Side-chain substitutions in a minibinder against thioredoxin-dependent peroxiredoxin

The binder covers a two-part surface of thioredoxin-dependent peroxiredoxin. In one part, strands and their connecting loop display methionine, aromatic and lysine side chains. In the other, a loop runs into a helix near an arginine.

Target sequence: MPDTLTETGQTAPDFTLPRDDGAPVTLSAQRPAPVVLYFYPKDDTSGCTKEAIAFSGLLAEFEAAGARVFGISKDSLAKHGKFRSKHELSVPLLSDEDGDVCERYGVWVEKSMYGKRFMGIERATVLIDGTGRIARIWRKVKVPGHAEEVLEAVRAL

Starting binder, with 67 residues and three helices: MEELERVAFRIFLDLLMKRFYRRYRRESERARRRIARRYFRRLKRILKNYDDPDEMLRALKRFIASL

The predicted pose of the binder on its target:
């Protein structure tokens, strides 16, 4: 099982990650805005595309609620740029290709297919409140309806 | 994710080739090459489109069964 360093009520691990369409993002610099971090396995798969489109489609509503939204994967900045351009995404995408943020958030997990084991990102979302504490964690996310559920949780802060 | 693609490719290429050989043994070499290229492209598309092992497995099984 992955290390569960990230738990509700704890201070979210700080980081700085490069962004494909802007300056690098430091989590602690976003305070006092709530932050949504959604971790996804890989750019441009069917599920990850639907998730990014859903968050992009609600981005104005997240911003109206005072929140910032970032998608995080191990893909390169170049791959993020192509992904954004192909699907006209507005949600910011951060690259953990050279980092360890997915690991520190406990979402770099062992997966298997037919008994063959390998590491990958578990689809998960972490809501961080304006004091930098983890308010809610969604693990093993199923994409339909998820972005809407996260927006409700942001509004309930 | 290259790892999921690589693992799935190794498992399913063999299954694809066994089903392909049985199905098309009476076709000309040229026809077999054309069909094989089409099936290989379909396999590669499935491997690139999915990020969940269970969803990918279901898609691959459906593809193999359709042969």
């Amino acid at each position: 099982m992955p290390d569960t360093l990230t738990e509700t009520g704890q201070t979210a691990p700080d980081f700085t990650l490069p962004r494909d369409d802007g300056a690098p993002v430091t989590l602690s610099a976003q305070r006092p805005a709530p932050v949504v971090l959604y971790f996804y396995p890989k750019d441009d798969t069917s599920g990850c595309t639907k998730e990014a489109i859903a968050f992009s489609g609600l981005l104005a509503e997240f911003e109206a609620a005072g929140a910032r939204v970032f998608g995080i994967s191990k893909d390169s900045l170049a791959k993020h740029g192509k992904f954004r351009s192909k699907h006209e995404l507005s949600v910011p995408l951060l690259s953990d290709e050279d980092g360890d943020v997915c690991e520190r958030y406990g979402v770099w997990v062992e997966k298997s297919m037919y008994g063959k084991r390998f590491m990958g990102i578990e689809r998960a979302t972490v809501l961080i409140d304006g004091t930098g504490r983890i308010a809610r964690i969604w693990r093993k996310v199923k994409v339909p309806g998820h972005a809407e559920e996260v927006l409700e949780a942001v509004r309930a802060l | 994710m290259e790892e999921l693609e690589r693992v799935a490719f190794r498992i399913f290429l063999d299954l694809l080739m066994k089903r392909f050989y049985r199905r098309y043994r009476r076709e000309s070499e040229r026809a077999r090459r054309r069909i094989a290229r089409r099936y290989f492209r379909r396999l590669k598309r499935i491997l690139k489109n999915y990020d969940d092992p269970d969803e990918m497995l279901r898609a691959l099984k459906r593809f193999i069964a359709s042969l």

Every structure and effect described here is a computed prediction, with no measurement behind it. Each mutant is made from, and compared with, the best design so far, called the template. Substituted residues always belong to the binder.

Problem. In helix 1, E5 forms a salt bridge with target K42, and I11 rests against target M113 and Y114. Would E5->K + I11->T tighten or loosen the grip on the target?

Solution. Loosen it greatly, the prediction says. No reliable bound arrangement emerges, and the template stays. Lysine may repel target K42, and polar threonine may suit the greasy patch poorly, but the two effects cannot be separated.

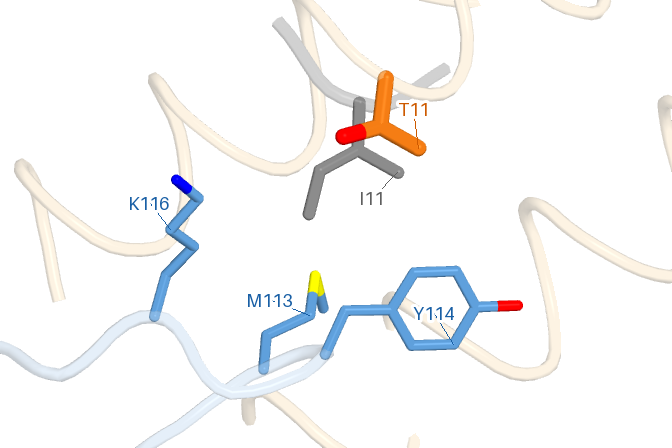
I11->T overlaid on the template's pose near target M113, Y114 and K116, with the old side chain gray, the new one orange and target residues blue. These views use one predicted model apiece and draw its polar contacts as dashes; a bond that most other predictions lack is treated as absent in the text.

Problem. In helix 1, L4 touches target M113 and F118, and V7 touches target K116 and F118. K61 in helix 3 grazes target Y114. What happens to binding when the binder carries L4->V + V7->Y + K61->V?

Solution. Predicted binding deteriorates sharply, so the mutant is set aside. Its placement is uncertain. Tyrosine could be too bulky at position 7, though either new valine could also contribute.

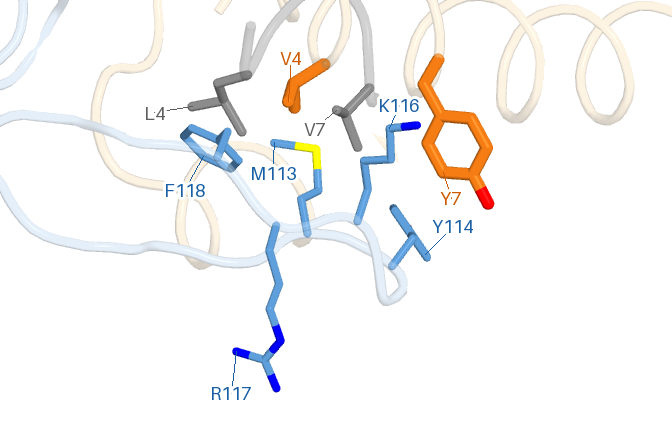
V7->Y + L4->V with target M113, Y114, K116, R117 and F118.

Problem. Loop residue D51 lies against target P41, T45 and C48, with a hydrogen bond to that threonine and a salt bridge to target R123. P53 in helix 3 meets target K111. If we swap in D51->L + P53->L, does the binder hold on any differently?

Solution. Yes, it is expected to lose much of its hold, and the template stands. No convincing complex forms. Leucine cannot make aspartate's polar bonds, a plausible cause, although losing the rigid proline may matter too.

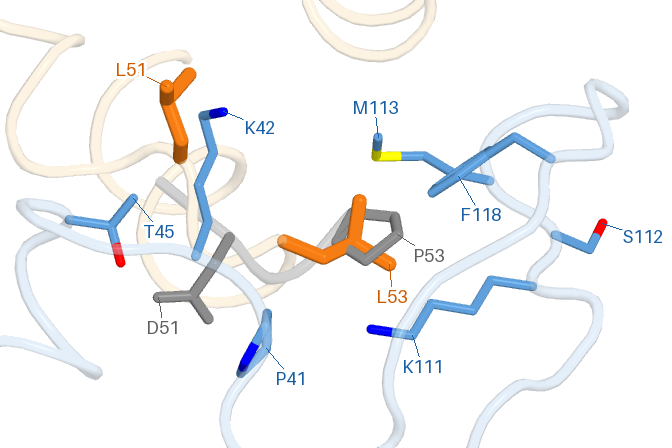
D51->L + P53->L with target residues including P41, T45 and K111.

Problem. A8 in helix 1 sits against target M113. If we introduce A8->Q, does binding go down?

Solution. Yes, computed binding drops steeply, and the template is unchanged. The binder cannot be placed with confidence. In this sequence, the longer polar side chain may be hard to accommodate beside the methionine.

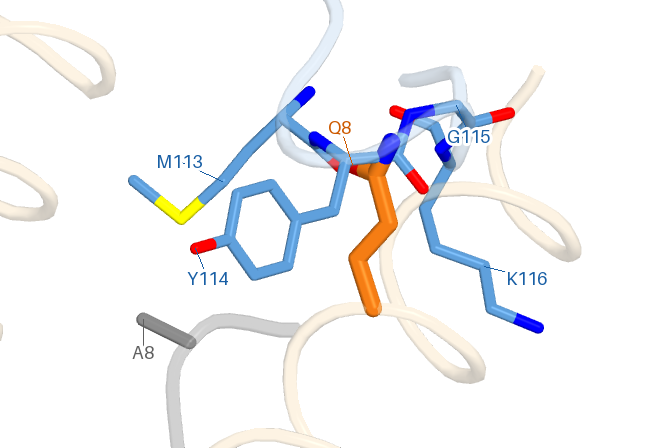
A8->Q overlaid on the template's pose beside target M113 through K116.

Problem. N49 in helix 2 shares a backbone-to-backbone hydrogen bond with target S46, while S66 in helix 3 has no lasting contact. Does N49->D + S66->A give better affinity than the template has?

Solution. No, predicted affinity is about equal, and neither substitution is kept. D49 makes the same bond, which needs no particular side chain, and A66 remains off the interface.

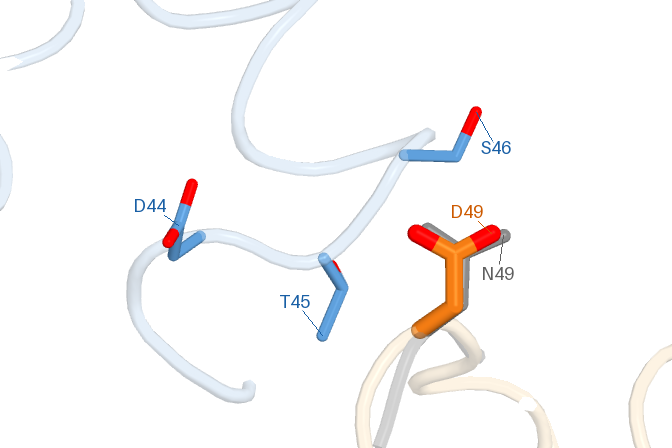
N49->D with target D44, T45 and S46.

Problem. L60 in helix 3 makes no consistent contact with the target. Would L60->I tighten or loosen the grip?

Solution. Tighten it, as modelled, and this mutant becomes the template. I60 has no consistent contact either, but helix 1 changes partners. Binder I11 gains target K116, binder D14 hydrogen-bonds to target Y114, and binder L15 meets that same tyrosine. Meanwhile, binder L4 and A8 leave target M113, and binder E5 loses its salt bridge. The branched isoleucine may act indirectly, by adjusting how the helices sit together.

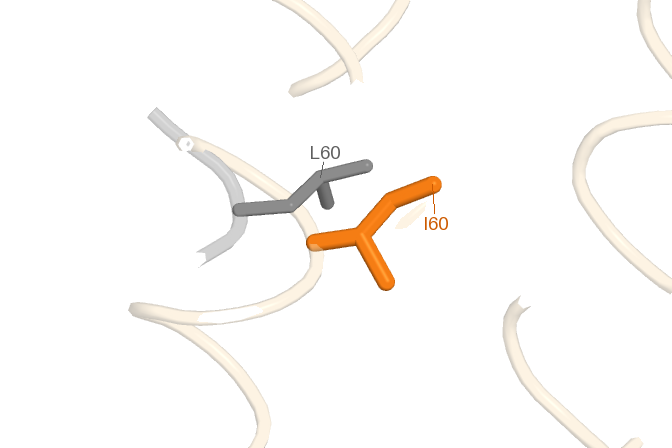
L60->I, with no target residue near enough to draw.

Problem. In helix 1, R10 only brushes target K116, while I11 contacts target M113, Y114 and K116. What happens to binding with R10->E + I11->V?

Solution. Binding is predicted to improve, and both substitutions enter the template. E10 now lies against target K116, and V11 keeps isoleucine's partners. Binder D14 trades its hydrogen bond to target Y114 for a salt bridge with target K116, while binder V7 and P53 lose some packing. Replacing a positive charge with a negative one probably suits the lysine, though neither substitution is tested alone.

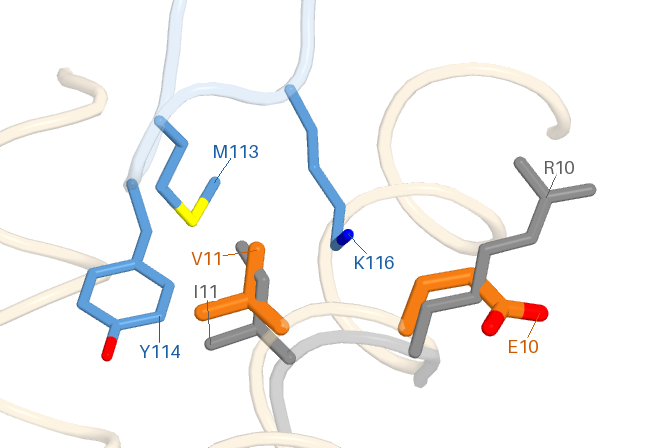
R10->E + I11->V with target M113, Y114 and K116.

Problem. In helix 1, E3 leans on target F118 and hydrogen-bonds to the backbone of target M119, and D14 pairs with target K116. If we swap in E3->V + D14->Y, does the binder hold on any differently?

Solution. Yes, its modelled hold is far weaker, so the template stays. There is no trustworthy pose to inspect. Losing both acids probably costs polar bonds at two points along the helix.

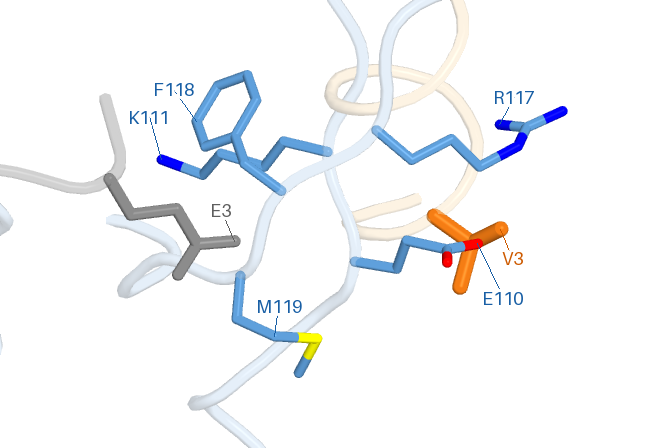
E3->V overlaid on the template's pose near target R117, F118 and M119.

Problem. V7 in helix 1 nestles against target M113 and F118. If we introduce V7->F, does binding go down?

Solution. Yes, predicted binding falls a long way, and valine stays. F7 touches target K116, R117 and F118. Binder D14 and P53 gain contacts, but binder E3 loses target F118 and M119, and binder V11 loses target M113. The ring seems to push its neighbours out of place, which would also fit the earlier mutant with tyrosine here.

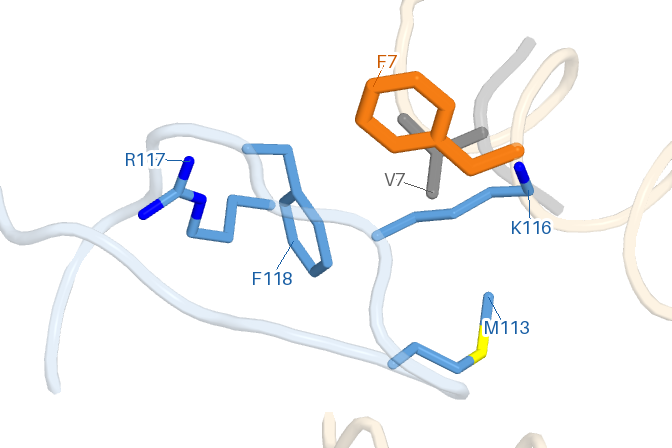
V7->F with target M113, K116, R117 and F118.

Problem. N49 bonds to the backbone of target S46, D51 engages target P41, T45 and R123, and I60 skims target M113. Does N49->Q + D51->Q + I60->Y give better affinity than the template has?

Solution. No, computed affinity is much poorer, and nothing is carried forward. The bound position is unresolved. Neutral Q51 cannot form the salt bridge to target R123, and Y60 may crowd the binder's helices, but no single cause is isolated.

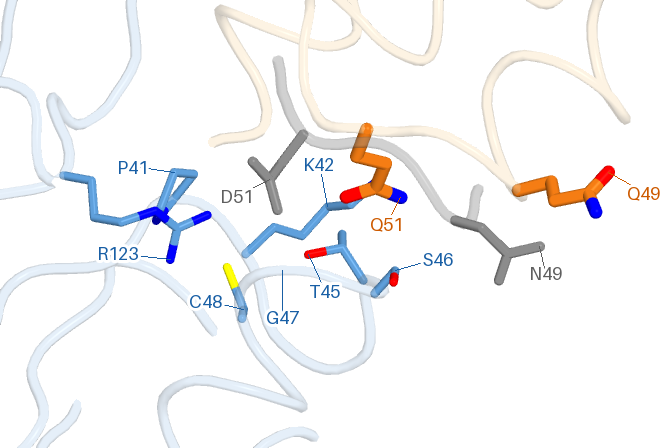
N49->Q + D51->Q overlaid on the template's pose near target P41, T45, S46 and R123.

Problem. E3 contacts target F118 and the backbone of target M119, and N49 bonds to target S46. Would E3->Q + N49->D tighten or loosen the grip?

Solution. Neither, by the prediction, so the template remains. Both new residues keep the old contacts. Glutamine resembles glutamate in shape and can also hydrogen-bond, suggesting that position 3 can do without a charge.

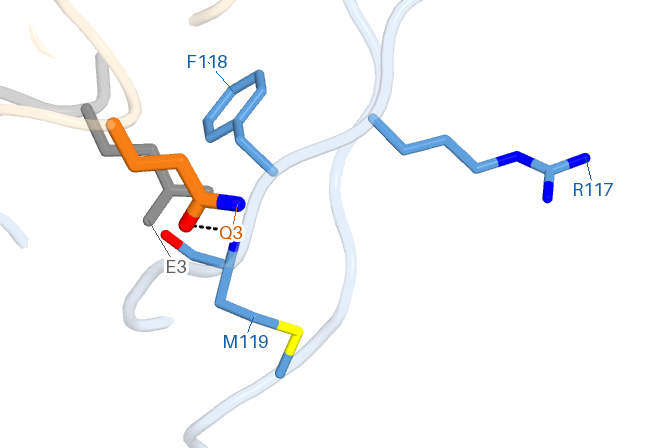
E3->Q with target R117, F118 and M119.

Problem. E2, in the opening loop, has no regular target partner. In helix 1, A8 lightly touches target M113 and D14 forms a salt bridge with target K116. What happens to binding with E2->S + A8->Q + D14->E?

Solution. Modelled binding improves, and all three join the template. S2 stays free, and Q8 hardly meets target M113. E14 keeps the salt bridge and also reaches target Y114, while binder V7 gains target K116 and binder L57 gains target M113. Glutamate's extra length is a plausible but unproven cause. A8->Q, so costly in the starting binder, is tolerated here, perhaps because position 8 no longer presses on the methionine.

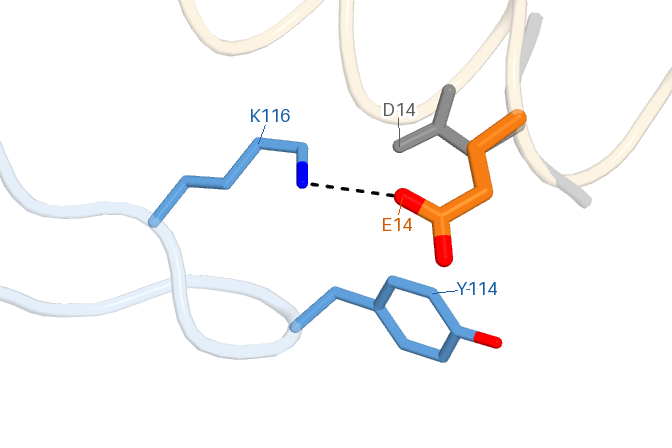
D14->E with target Y114 and K116.

Problem. E10 rests on target K116, N49 bonds to target S46, and loop residue Y50 just reaches target T45. If we swap in E10->L + N49->E + Y50->F, does the binder hold on any differently?

Solution. Yes, a large loss of hold is predicted, and the template is retained. No dependable complex appears. Removing an acid beside target K116 may be responsible, though the other substitutions cannot be excluded.

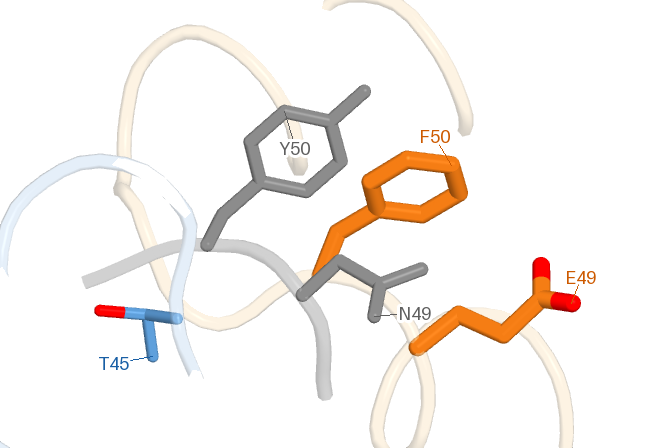
N49->E + Y50->F overlaid on the template's pose near target T45.

Problem. I60 in helix 3 makes only glancing contact with target M113. If we introduce I60->L, does binding go down?

Solution. No, it holds about steady in the model, and the template keeps isoleucine. L60 has no persistent target contact. Isoleucine's earlier advantage apparently depends on the surrounding sequence, and the contacts do not explain why.

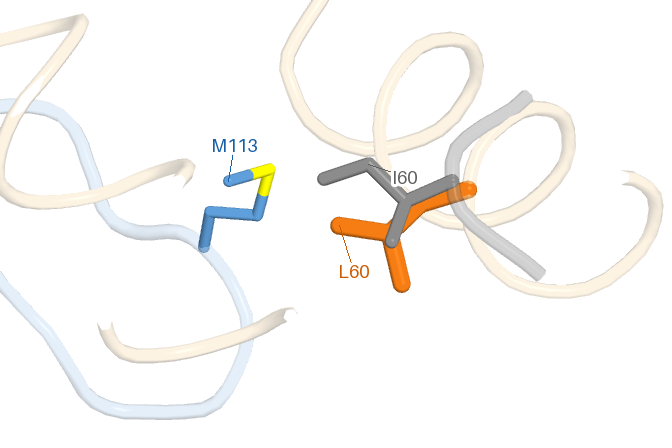
I60->L with target M113.

Problem. N49 in helix 2 meets target S46 backbone to backbone. Does N49->T give better affinity than the template has?

Solution. No, expected affinity is about the same, and asparagine stays. T49 preserves the hydrogen bond, as aspartate does, probably because the main chain supplies it.

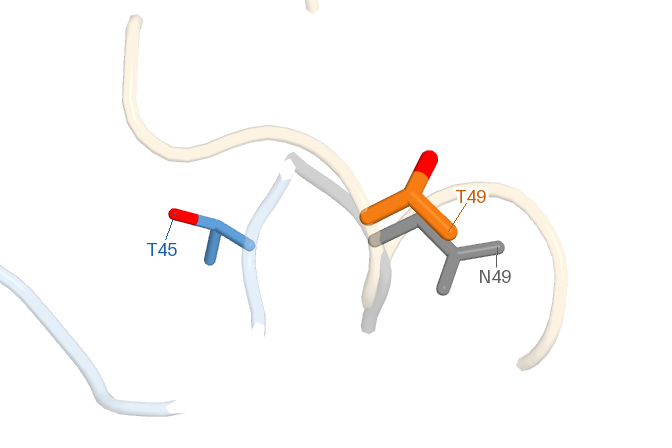
N49->T with target T45.

Problem. In helix 1, E14 and L15 both lie against target Y114, and E14 also pairs with target K116. Would E14->S + L15->W tighten or loosen the grip?

Solution. Loosen it severely, as computed, leaving the template in place. The mutant finds no well-defined pose. Serine cannot make the salt bridge, and tryptophan may be too large beside the tyrosine, so either could account for the loss.

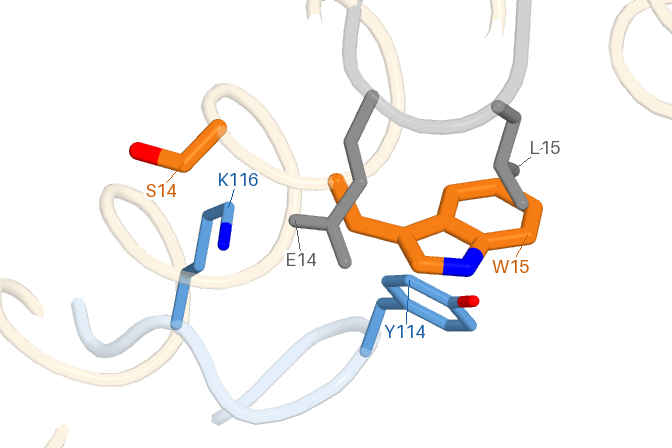
E14->S + L15->W overlaid on the template's pose near target Y114 and K116.

The best design in the series carries E2->S + A8->Q + R10->E + I11->V + D14->E + L60->I. It is predicted to bind far better than the start, with a confidently modelled interface.

Final sequence: MSELERVQFEVFLELLMKRFYRRYRRESERARRRIARRYFRRLKRILKNYDDPDEMLRAIKRFIASL

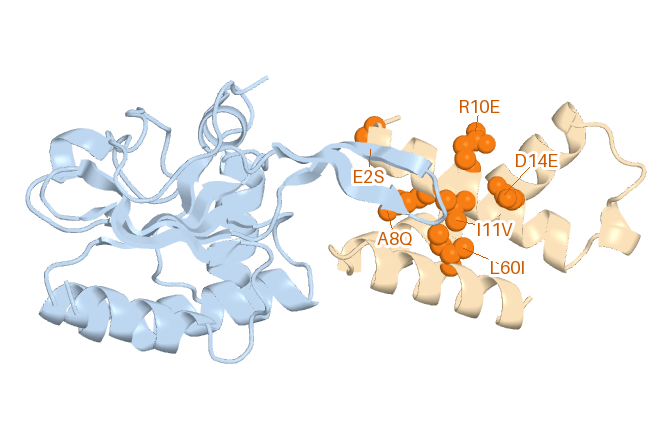
The whole final complex, with the target pale blue, the binder pale orange and side chains that differ from the start as orange spheres.

Against this target, the predictions favor modest aliphatic side chains over target M113, Y114 and F118, supplied by binder L4, V7, V11, L15, P53, M56 and L57. They also favor acids at binder positions 10 and 14, beside target K116. Glutamate at 14 reaches target Y114 as well, and binder K18 hydrogen-bonds to that tyrosine. At binder position 3, either glutamate or glutamine can bond to the backbone of target M119.

On the other part of the surface, the favored designs keep binder D51, bonded to target T45, C48 and R123. Binder position 49 works through its backbone and accepts asparagine, aspartate or threonine.

The clearest thing to avoid is an aromatic ring at binder position 7. The predictions also discourage removing the acids at 10, 14 and 51, or placing large rings at 15 and 60, although that evidence comes only from combined substitutions. Preferences at binder positions 8 and 60 shift with the rest of the sequence, so they need checking in each new template.